Student: The target is the Cupin type-2 domain-containing protein from Parahaliea mediterranea.

Target sequence: MCSLDEIKERLTGEPVEYLEFMRLPSLSCGLYRLGKGSNDMQSPHDDDEVYYVLEGHAMMEIGGERKSVGPGSIVFVGATESHSFFEIDEDMLLLVFFAAASPLVQDSKSRATRYDRFRREAPN

Starting minibinder: MSKSREEQMEAFMRALREEYGGDEEALRMLKQILMILSPRVTEEEFQELMELLKEVFEEERKQ

The predicted pose of the binder on its target:
């Protein structure tokens, strides 16, 4: 596996860019770049998603709930939930995991929804 | 030899803490990612995920 620094160097600098760097049968991972002031218009996905914010600040909306996110924030988005980043006030870089939704994750999904969705809100 | 995913995750977190000395908050965040993704991946994929998160932890420490 390449280092994260090497993967970042593969980004072209487009204001909205997704670079998948790992693809496995049940899991994929990529870097997502959202430039300051860009629009992140996404449709719901068939996979569960985990976002880990590496850089930047923005607001995030999931199913009508809104929270600020910044470096270190972890966000779980269940399969088919609508979501978007908005009010992107610094260039964002995120690590994104896509994983198949599984019936065996009912308890884990409940826990993730309850406390992991907006982990690490903006500082007080 | 029959280690649960939880046991493997705890061993991984201990190794990271020992090798790099750590921001406990960053370690906790990486553990959360593992906890969320563990039931969604195969054993091989879980190993690859842990390797990736080691790289993320290294990057966090440089910042």
């Amino acid at each position: 596996m390449c280092s994260l620094d090497e993967i970042k160097e593969r980004l072209t600098g487009e204001p909205v860019e997704y670079l998948e760097f790992m693809r496995l049968p049940s899991l994929s991972c990529g870097l997502y770049r959202l430039g300051k002031g860009s629009n992140d218009m996404q449709s719901p996905h068939d996979d569960d998603e985990v976002y880990y914010v590496l850089e930047g600040h923005a607001m995030m909306e999931i199913g009508g709930e809104r929270k600020s996110v910044g470096p270190g924030s972890i966000v779980f988005v269940g399969a088919t939930e609508s979501h978007s980043f908005f009010e992107i006030d610094e260039d964002m870089l995120l690590l994104v995991f896509f994983a198949a939704a599984s019936p065996l994750v009912q308890d884990s999904k409940s826990r993730a929804t309850r406390y992991d969705r907006f982990r690490r809100e903006a500082p007080n | 030899m029959s280690k649960s995913r939880e046991e493997q995750m705890e061993a991984f977190m201990r190794a990271l803490r020992e090798e790099y000395g750590g921001d406990e908050e960053a370690l906790r965040m990486l553990k959360q990612i593992l906890m969320i993704l563990s039931p969604r991946v195969t054993e091989e994929e879980f190993q690859e995920l842990m390797e990736l998160l080691k790289e993320v932890f290294e990057e966090e420490r440089k910042q």

Tutor: All structures and binding outcomes here are predictions, with no experiments behind them.

Student: What happens with binder glutamate 45 to glutamine and leucine 53 to tyrosine? Glu45 rests on target Leu24 and hydrogen-bonds to Ser26, while Leu53 grazes target Phe97.

Tutor: Computed binding goes down sharply, and the variant has no reliable placement. Weaker hydrogen bonding or crowding by tyrosine could be responsible, but the pair hides which.

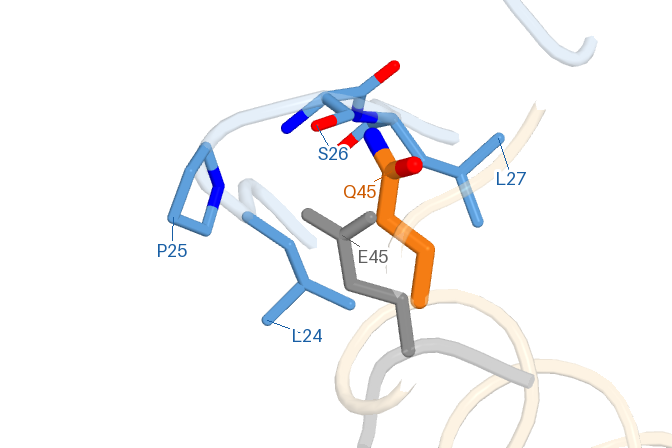
Binder glutamate 45 to glutamine, overlaid on the template pose near target Leu24 and Ser26, with the old side chain gray, the new orange and target residues blue. Each close-up shows one of several predicted models, with close polar atoms joined by dashes; the description keeps to bonds found in a majority of the models.

Student: And binder methionine 29 to aspartate? Met29, in the second helix, lies against target Ile74 and Arg119.

Tutor: That is computed to be favorable and becomes the template. Asp29 contacts target Tyr52 and Ile74 and forms a salt bridge with Arg120. A negative charge probably suits this arginine-bearing edge.

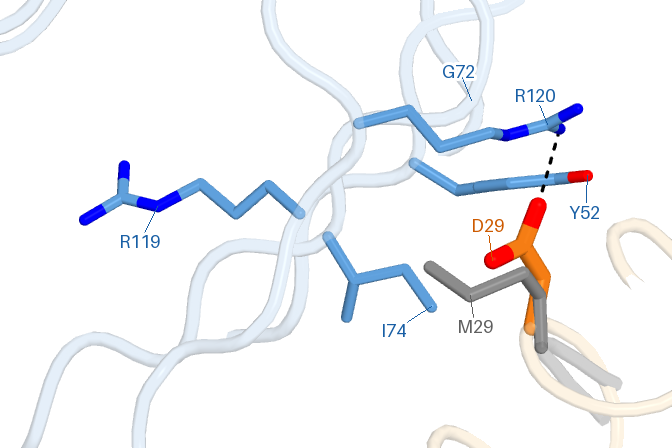
Binder methionine 29 to aspartate, near target Tyr52, Ile74, Arg119 and Arg120.

Student: What about binder leucine 37 to threonine? Leu37 nestles against target Leu27, Val50 and Phe97.

Tutor: It is expected to hurt badly. The binder shifts, and Thr37 touches target Phe76 instead. A short, polar side chain seems unable to fill that hydrophobic patch.

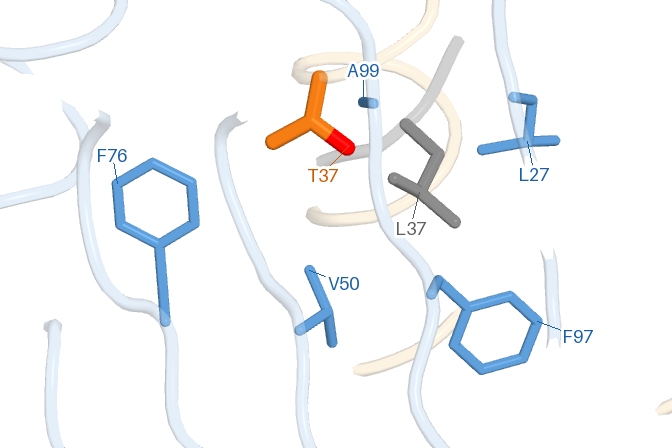
Binder leucine 37 to threonine, near target Leu27, Val50, Phe76 and Phe97.

Student: How do binder leucine 49 to threonine and glutamate 51 to aspartate fare? In the third helix, Leu49 meets target Leu27 and Phe97, while Glu51 has no stable contact.

Tutor: Computed binding is essentially unchanged, so the template stays. Thr49 keeps target Phe97 but loses Leu27, and Asp51 remains free. Position 49 apparently tolerates something smaller.

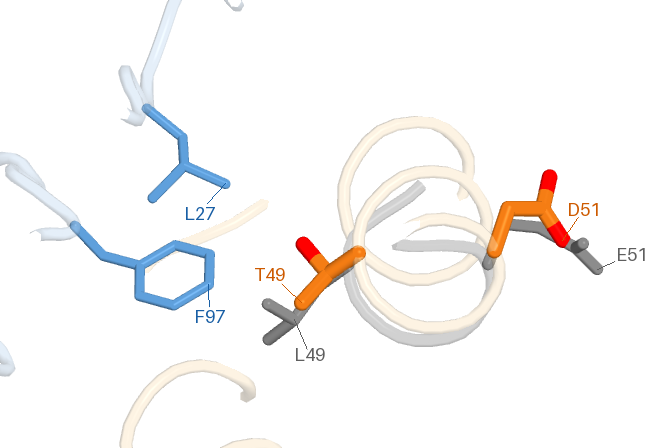
Binder leucine 49 to threonine and glutamate 51 to aspartate, with target Leu27 and Phe97.

Student: Suppose we take binder glutamate 25 to arginine and isoleucine 36 to tyrosine. Glu25 forms a salt bridge with target Arg120, and Ile36 touches target Val50, Phe76 and Tyr115.

Tutor: The pair is computed to be strongly unfavorable. Arg25 puts a positive charge beside target Arg120. Tyr36 keeps the old partners and adds target Arg111, but binder Ile33 loses target Phe97. Repulsion, extra bulk or both may be at work.

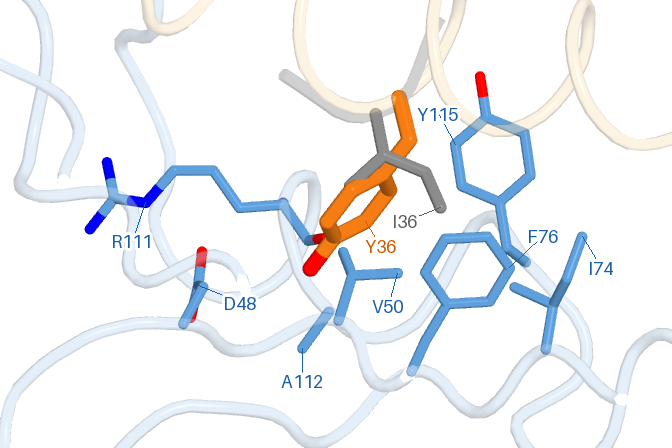
Binder isoleucine 36 to tyrosine, near target Val50, Phe76, Arg111 and Tyr115.

Student: What of binder leucine 37 to valine with glutamate 45 to methionine? Leu37 sits on the target's hydrophobic patch, and Glu45 bonds to target Ser26.

Tutor: Computed binding goes down steeply, and no dependable pose emerges. Valine has less reach, and methionine cannot replace the carboxylate's hydrogen bonds, so either could contribute.

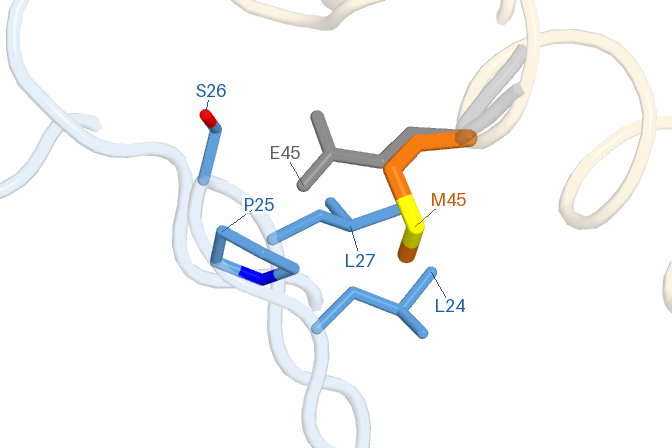
Binder glutamate 45 to methionine, overlaid on the template pose near target Leu24 and Ser26.

Student: Consider binder methionine 13 to leucine, arginine 40 to tyrosine, glutamate 51 to aspartate and glutamate 55 to aspartate. Arg40 forms a salt bridge with target Asp48 and touches Phe76, Ala99 and Ser102. Glu55 brushes target Ser3, and the others lack lasting contacts.

Tutor: Together they are expected to help, and this becomes the template. Tyr40 hydrogen-bonds to target Asp48 and lies against Ala99 and Ala100. Both new aspartates reach target Met1, while Leu13 stays uninvolved. Tyrosine plausibly suits a site mixing polar and nonpolar groups, but its share of the gain is unknown.

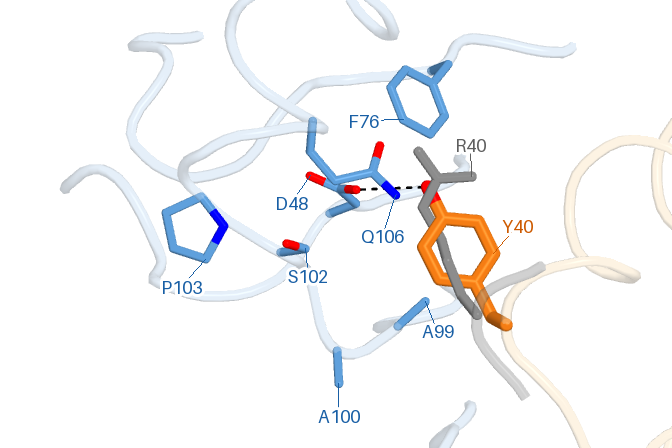
Binder arginine 40 to tyrosine, near target Asp48, Phe76, Ala99 and Ala100.

Student: And binder phenylalanine 12 to alanine? Phe12, in the first helix, makes no steady contact with the target.

Tutor: Computed binding goes down. Ala12 makes none either, yet binder Leu52 loses target Phe97 and binder Val56 loses target Leu95. Perhaps the ring supports the binder's own fold, though the contacts cannot establish that.

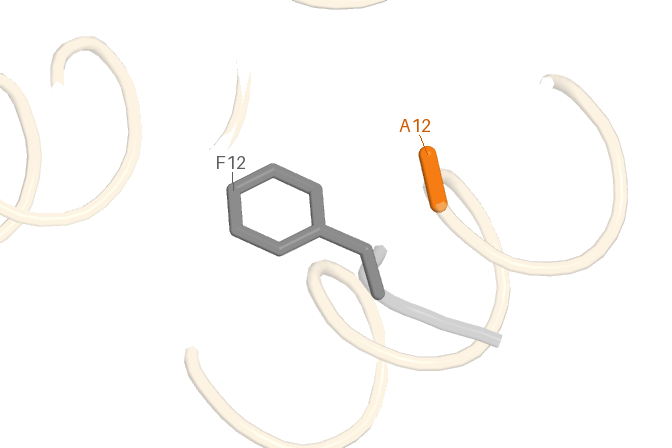
Binder phenylalanine 12 to alanine, with no target residue close enough to draw.

Student: What does binder isoleucine 33 to leucine do? Ile33 presses against target Tyr52, Ile74 and Phe97.

Tutor: It is computed to be neutral and is not kept. Leu33 retains target Tyr52 and Ile74 without Phe97. Similar size and hydrophobicity probably suffice.

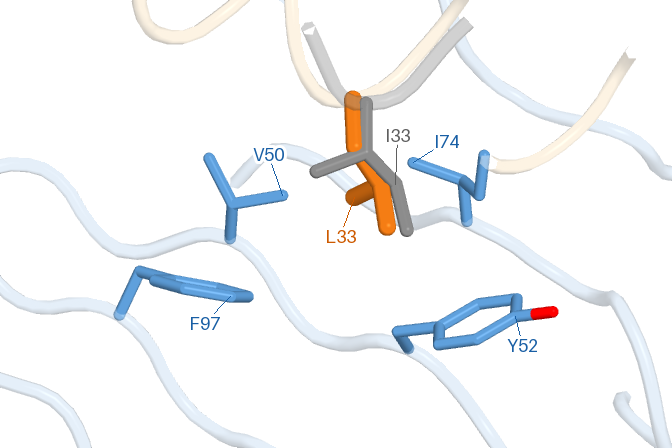
Binder isoleucine 33 to leucine, near target Tyr52, Ile74 and Phe97.

Student: How about binder arginine 28 to histidine and leucine 49 to phenylalanine? In this template Arg28 has no regular partner, and Leu49 touches target Phe97.

Tutor: This variant is expected to hurt. His28 stays free and Phe49 adds target Leu27, but the pose moves, and binder Leu52 loses target Cys29 and Phe97. The larger ring may displace the third helix, although the histidine cannot be ruled out.

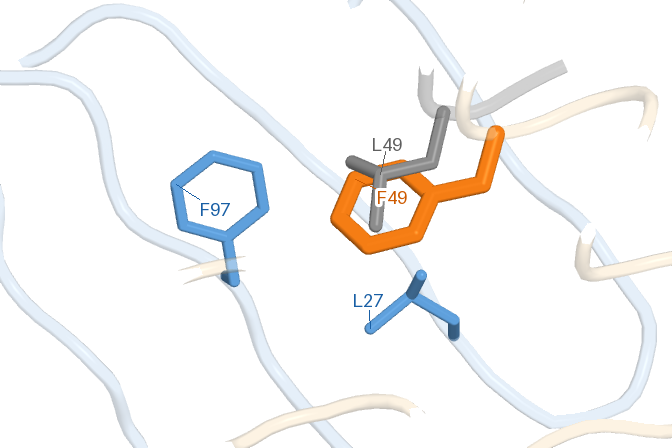
Binder leucine 49 to phenylalanine, near target Leu27 and Phe97.

Student: Take binder glutamate 25 to proline, leucine 37 to lysine, tyrosine 40 to alanine and glutamate 59 to glutamine. Glu25 currently has no firm contact. On the target, Leu37 meets Leu27 and Phe97, Tyr40 bonds to Asp48, and Glu59 touches Leu4 near Asp5.

Tutor: The combination is computed to be highly unfavorable, leaving no trustworthy pose. Lysine brings charge to a hydrophobic site, alanine removes a ring and its hydrogen bond, and proline can disturb a helix. Any of these could matter.

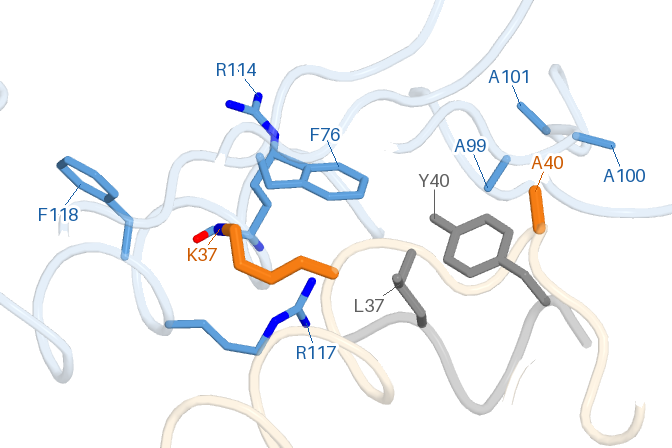
Binder leucine 37 to lysine and tyrosine 40 to alanine, overlaid on the template pose near target Phe76, Ala99 and Ala100.

Student: What about binder valine 56 to isoleucine? Val56 leans on target Leu95.

Tutor: Computed binding holds level, and the template stands. Ile56 has the same partner, so the extra carbon seems to add little.

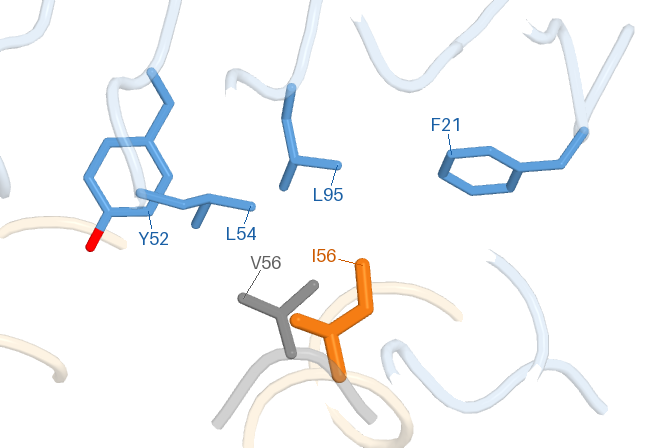
Binder valine 56 to isoleucine, near target Phe21, Tyr52, Leu54 and Leu95.

Student: And binder glutamate 59 to aspartate with lysine 62 to glutamine? Glu59 touches target Leu4 near the similarly charged Asp5, with which Lys62 forms a salt bridge.

Tutor: These are expected to make little difference and are not adopted. Asp59 hydrogen-bonds to the backbone of target Leu4 and Asp5, but the like charges remain close, and Gln62 loses the salt bridge. Gains and losses may cancel.

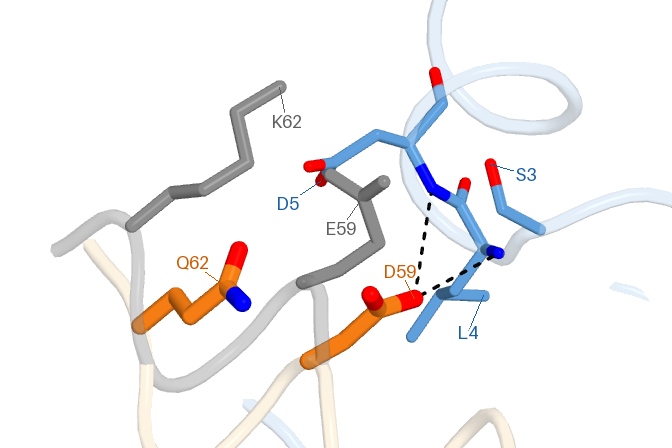
Binder glutamate 59 to aspartate and lysine 62 to glutamine, near target Ser3, Leu4 and Asp5.

Student: What if binder isoleucine 33 to leucine and valine 56 to isoleucine come together? Ile33 contacts target Tyr52, Ile74 and Phe97, and Val56 contacts target Leu95.

Tutor: Computed binding stays about the same, as does the template. Leu33 keeps those partners and Ile56 adds target Phe21, while binder Leu52 loses target Phe97. The packing appears to rearrange without improving.

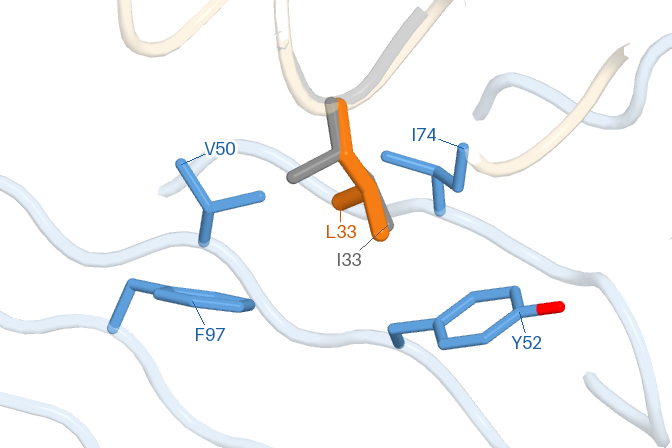
Binder isoleucine 33 to leucine, beside target Val50, Tyr52, Ile74 and Phe97.

Student: How do binder methionine 35 to leucine and glutamate 59 to serine fare? Met35 has no persistent contact, and Glu59 lies against target Leu4, close to Asp5.

Tutor: Computed binding goes up, making this the template. Ser59 keeps target Leu4 and hydrogen-bonds to Asp5, and binder Val56 also reaches that leucine. Trading repulsion for a hydrogen bond is a likely reason, though Leu35, still without a partner, could help indirectly.

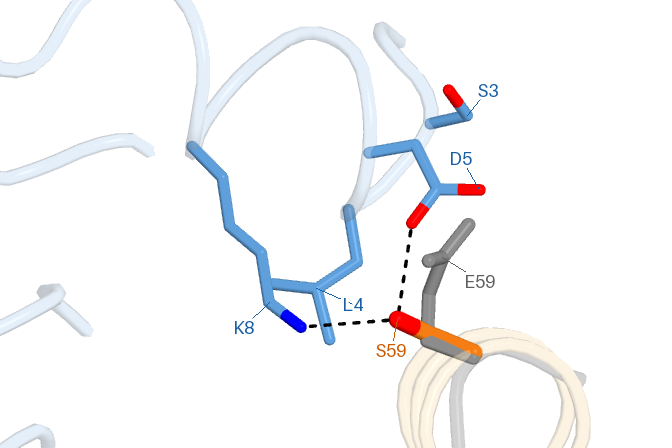
Binder glutamate 59 to serine, near target Leu4, Asp5 and Lys8.

Student: Consider binder alanine 26 to aspartate, isoleucine 33 to valine, glutamate 45 to aspartate and leucine 52 to threonine. Ala26 has no steady partner. On the target, Ile33 meets Tyr52, Ile74 and Phe97, Glu45 bonds to Ser26, and Leu52 touches Phe21, Met22, Cys29 and Phe97.

Tutor: The set is computed to be unfavorable. Asp26 gains a salt bridge with target Arg119, and Val33 keeps its partners. However, Asp45 loses the bonds to target Ser26, and Thr52 gives up target Cys29 and Phe97 while gaining Met1. Those losses may outweigh the new salt bridge.

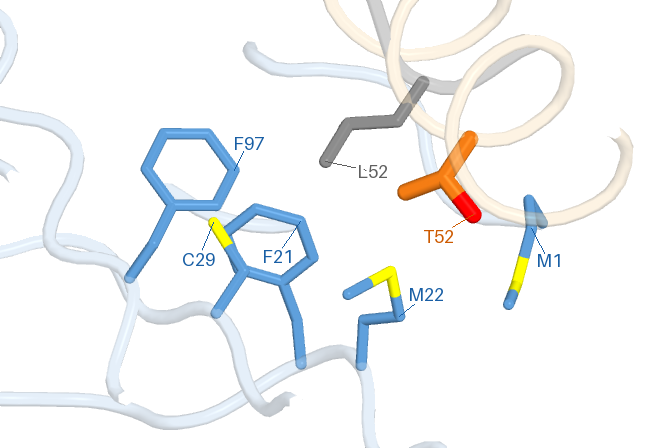
Binder leucine 52 to threonine, near target Phe21, Met22, Cys29 and Phe97.

Student: Which design comes out best?

Tutor: The template carrying Leu13, Asp29, Leu35, Tyr40, Asp51, Asp55 and Ser59. It has a confidently modelled interface and is predicted to bind far better than the start.

Final sequence: MSKSREEQMEAFLRALREEYGGDEEALRDLKQILLILSPYVTEEEFQELMDLLKDVFESERKQ

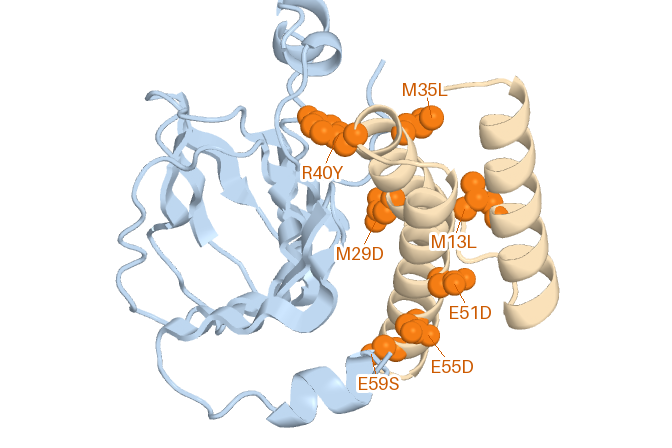
The whole final complex, with the target pale blue, the binder pale orange and side chains that differ from the start as orange spheres.

Student: So what does this target want from a binder?

Tutor: The predictions favor medium-sized hydrophobic side chains at binder positions 33, 37, 49, 52 and 56, covering the target's strands around Phe97. Leu37 looks especially important, whereas 33 and 56 accept close relatives and 49 tolerates threonine.

Around that core, they favor binder Asp29 facing target Arg120, Tyr40 bonding to target Asp48, Glu45 holding target Ser26, and a small, neutral hydrogen-bonding residue at 59 beside target Asp5. Of these, only Asp29 is assessed alone.

They argue against shrinking binder Leu37 or removing the ring of binder Phe12, even though that ring lies off the interface. More tentatively, they suggest avoiding positive charge near target Arg120, aromatic bulk at binder positions 36 and 49, and a short polar residue at 52.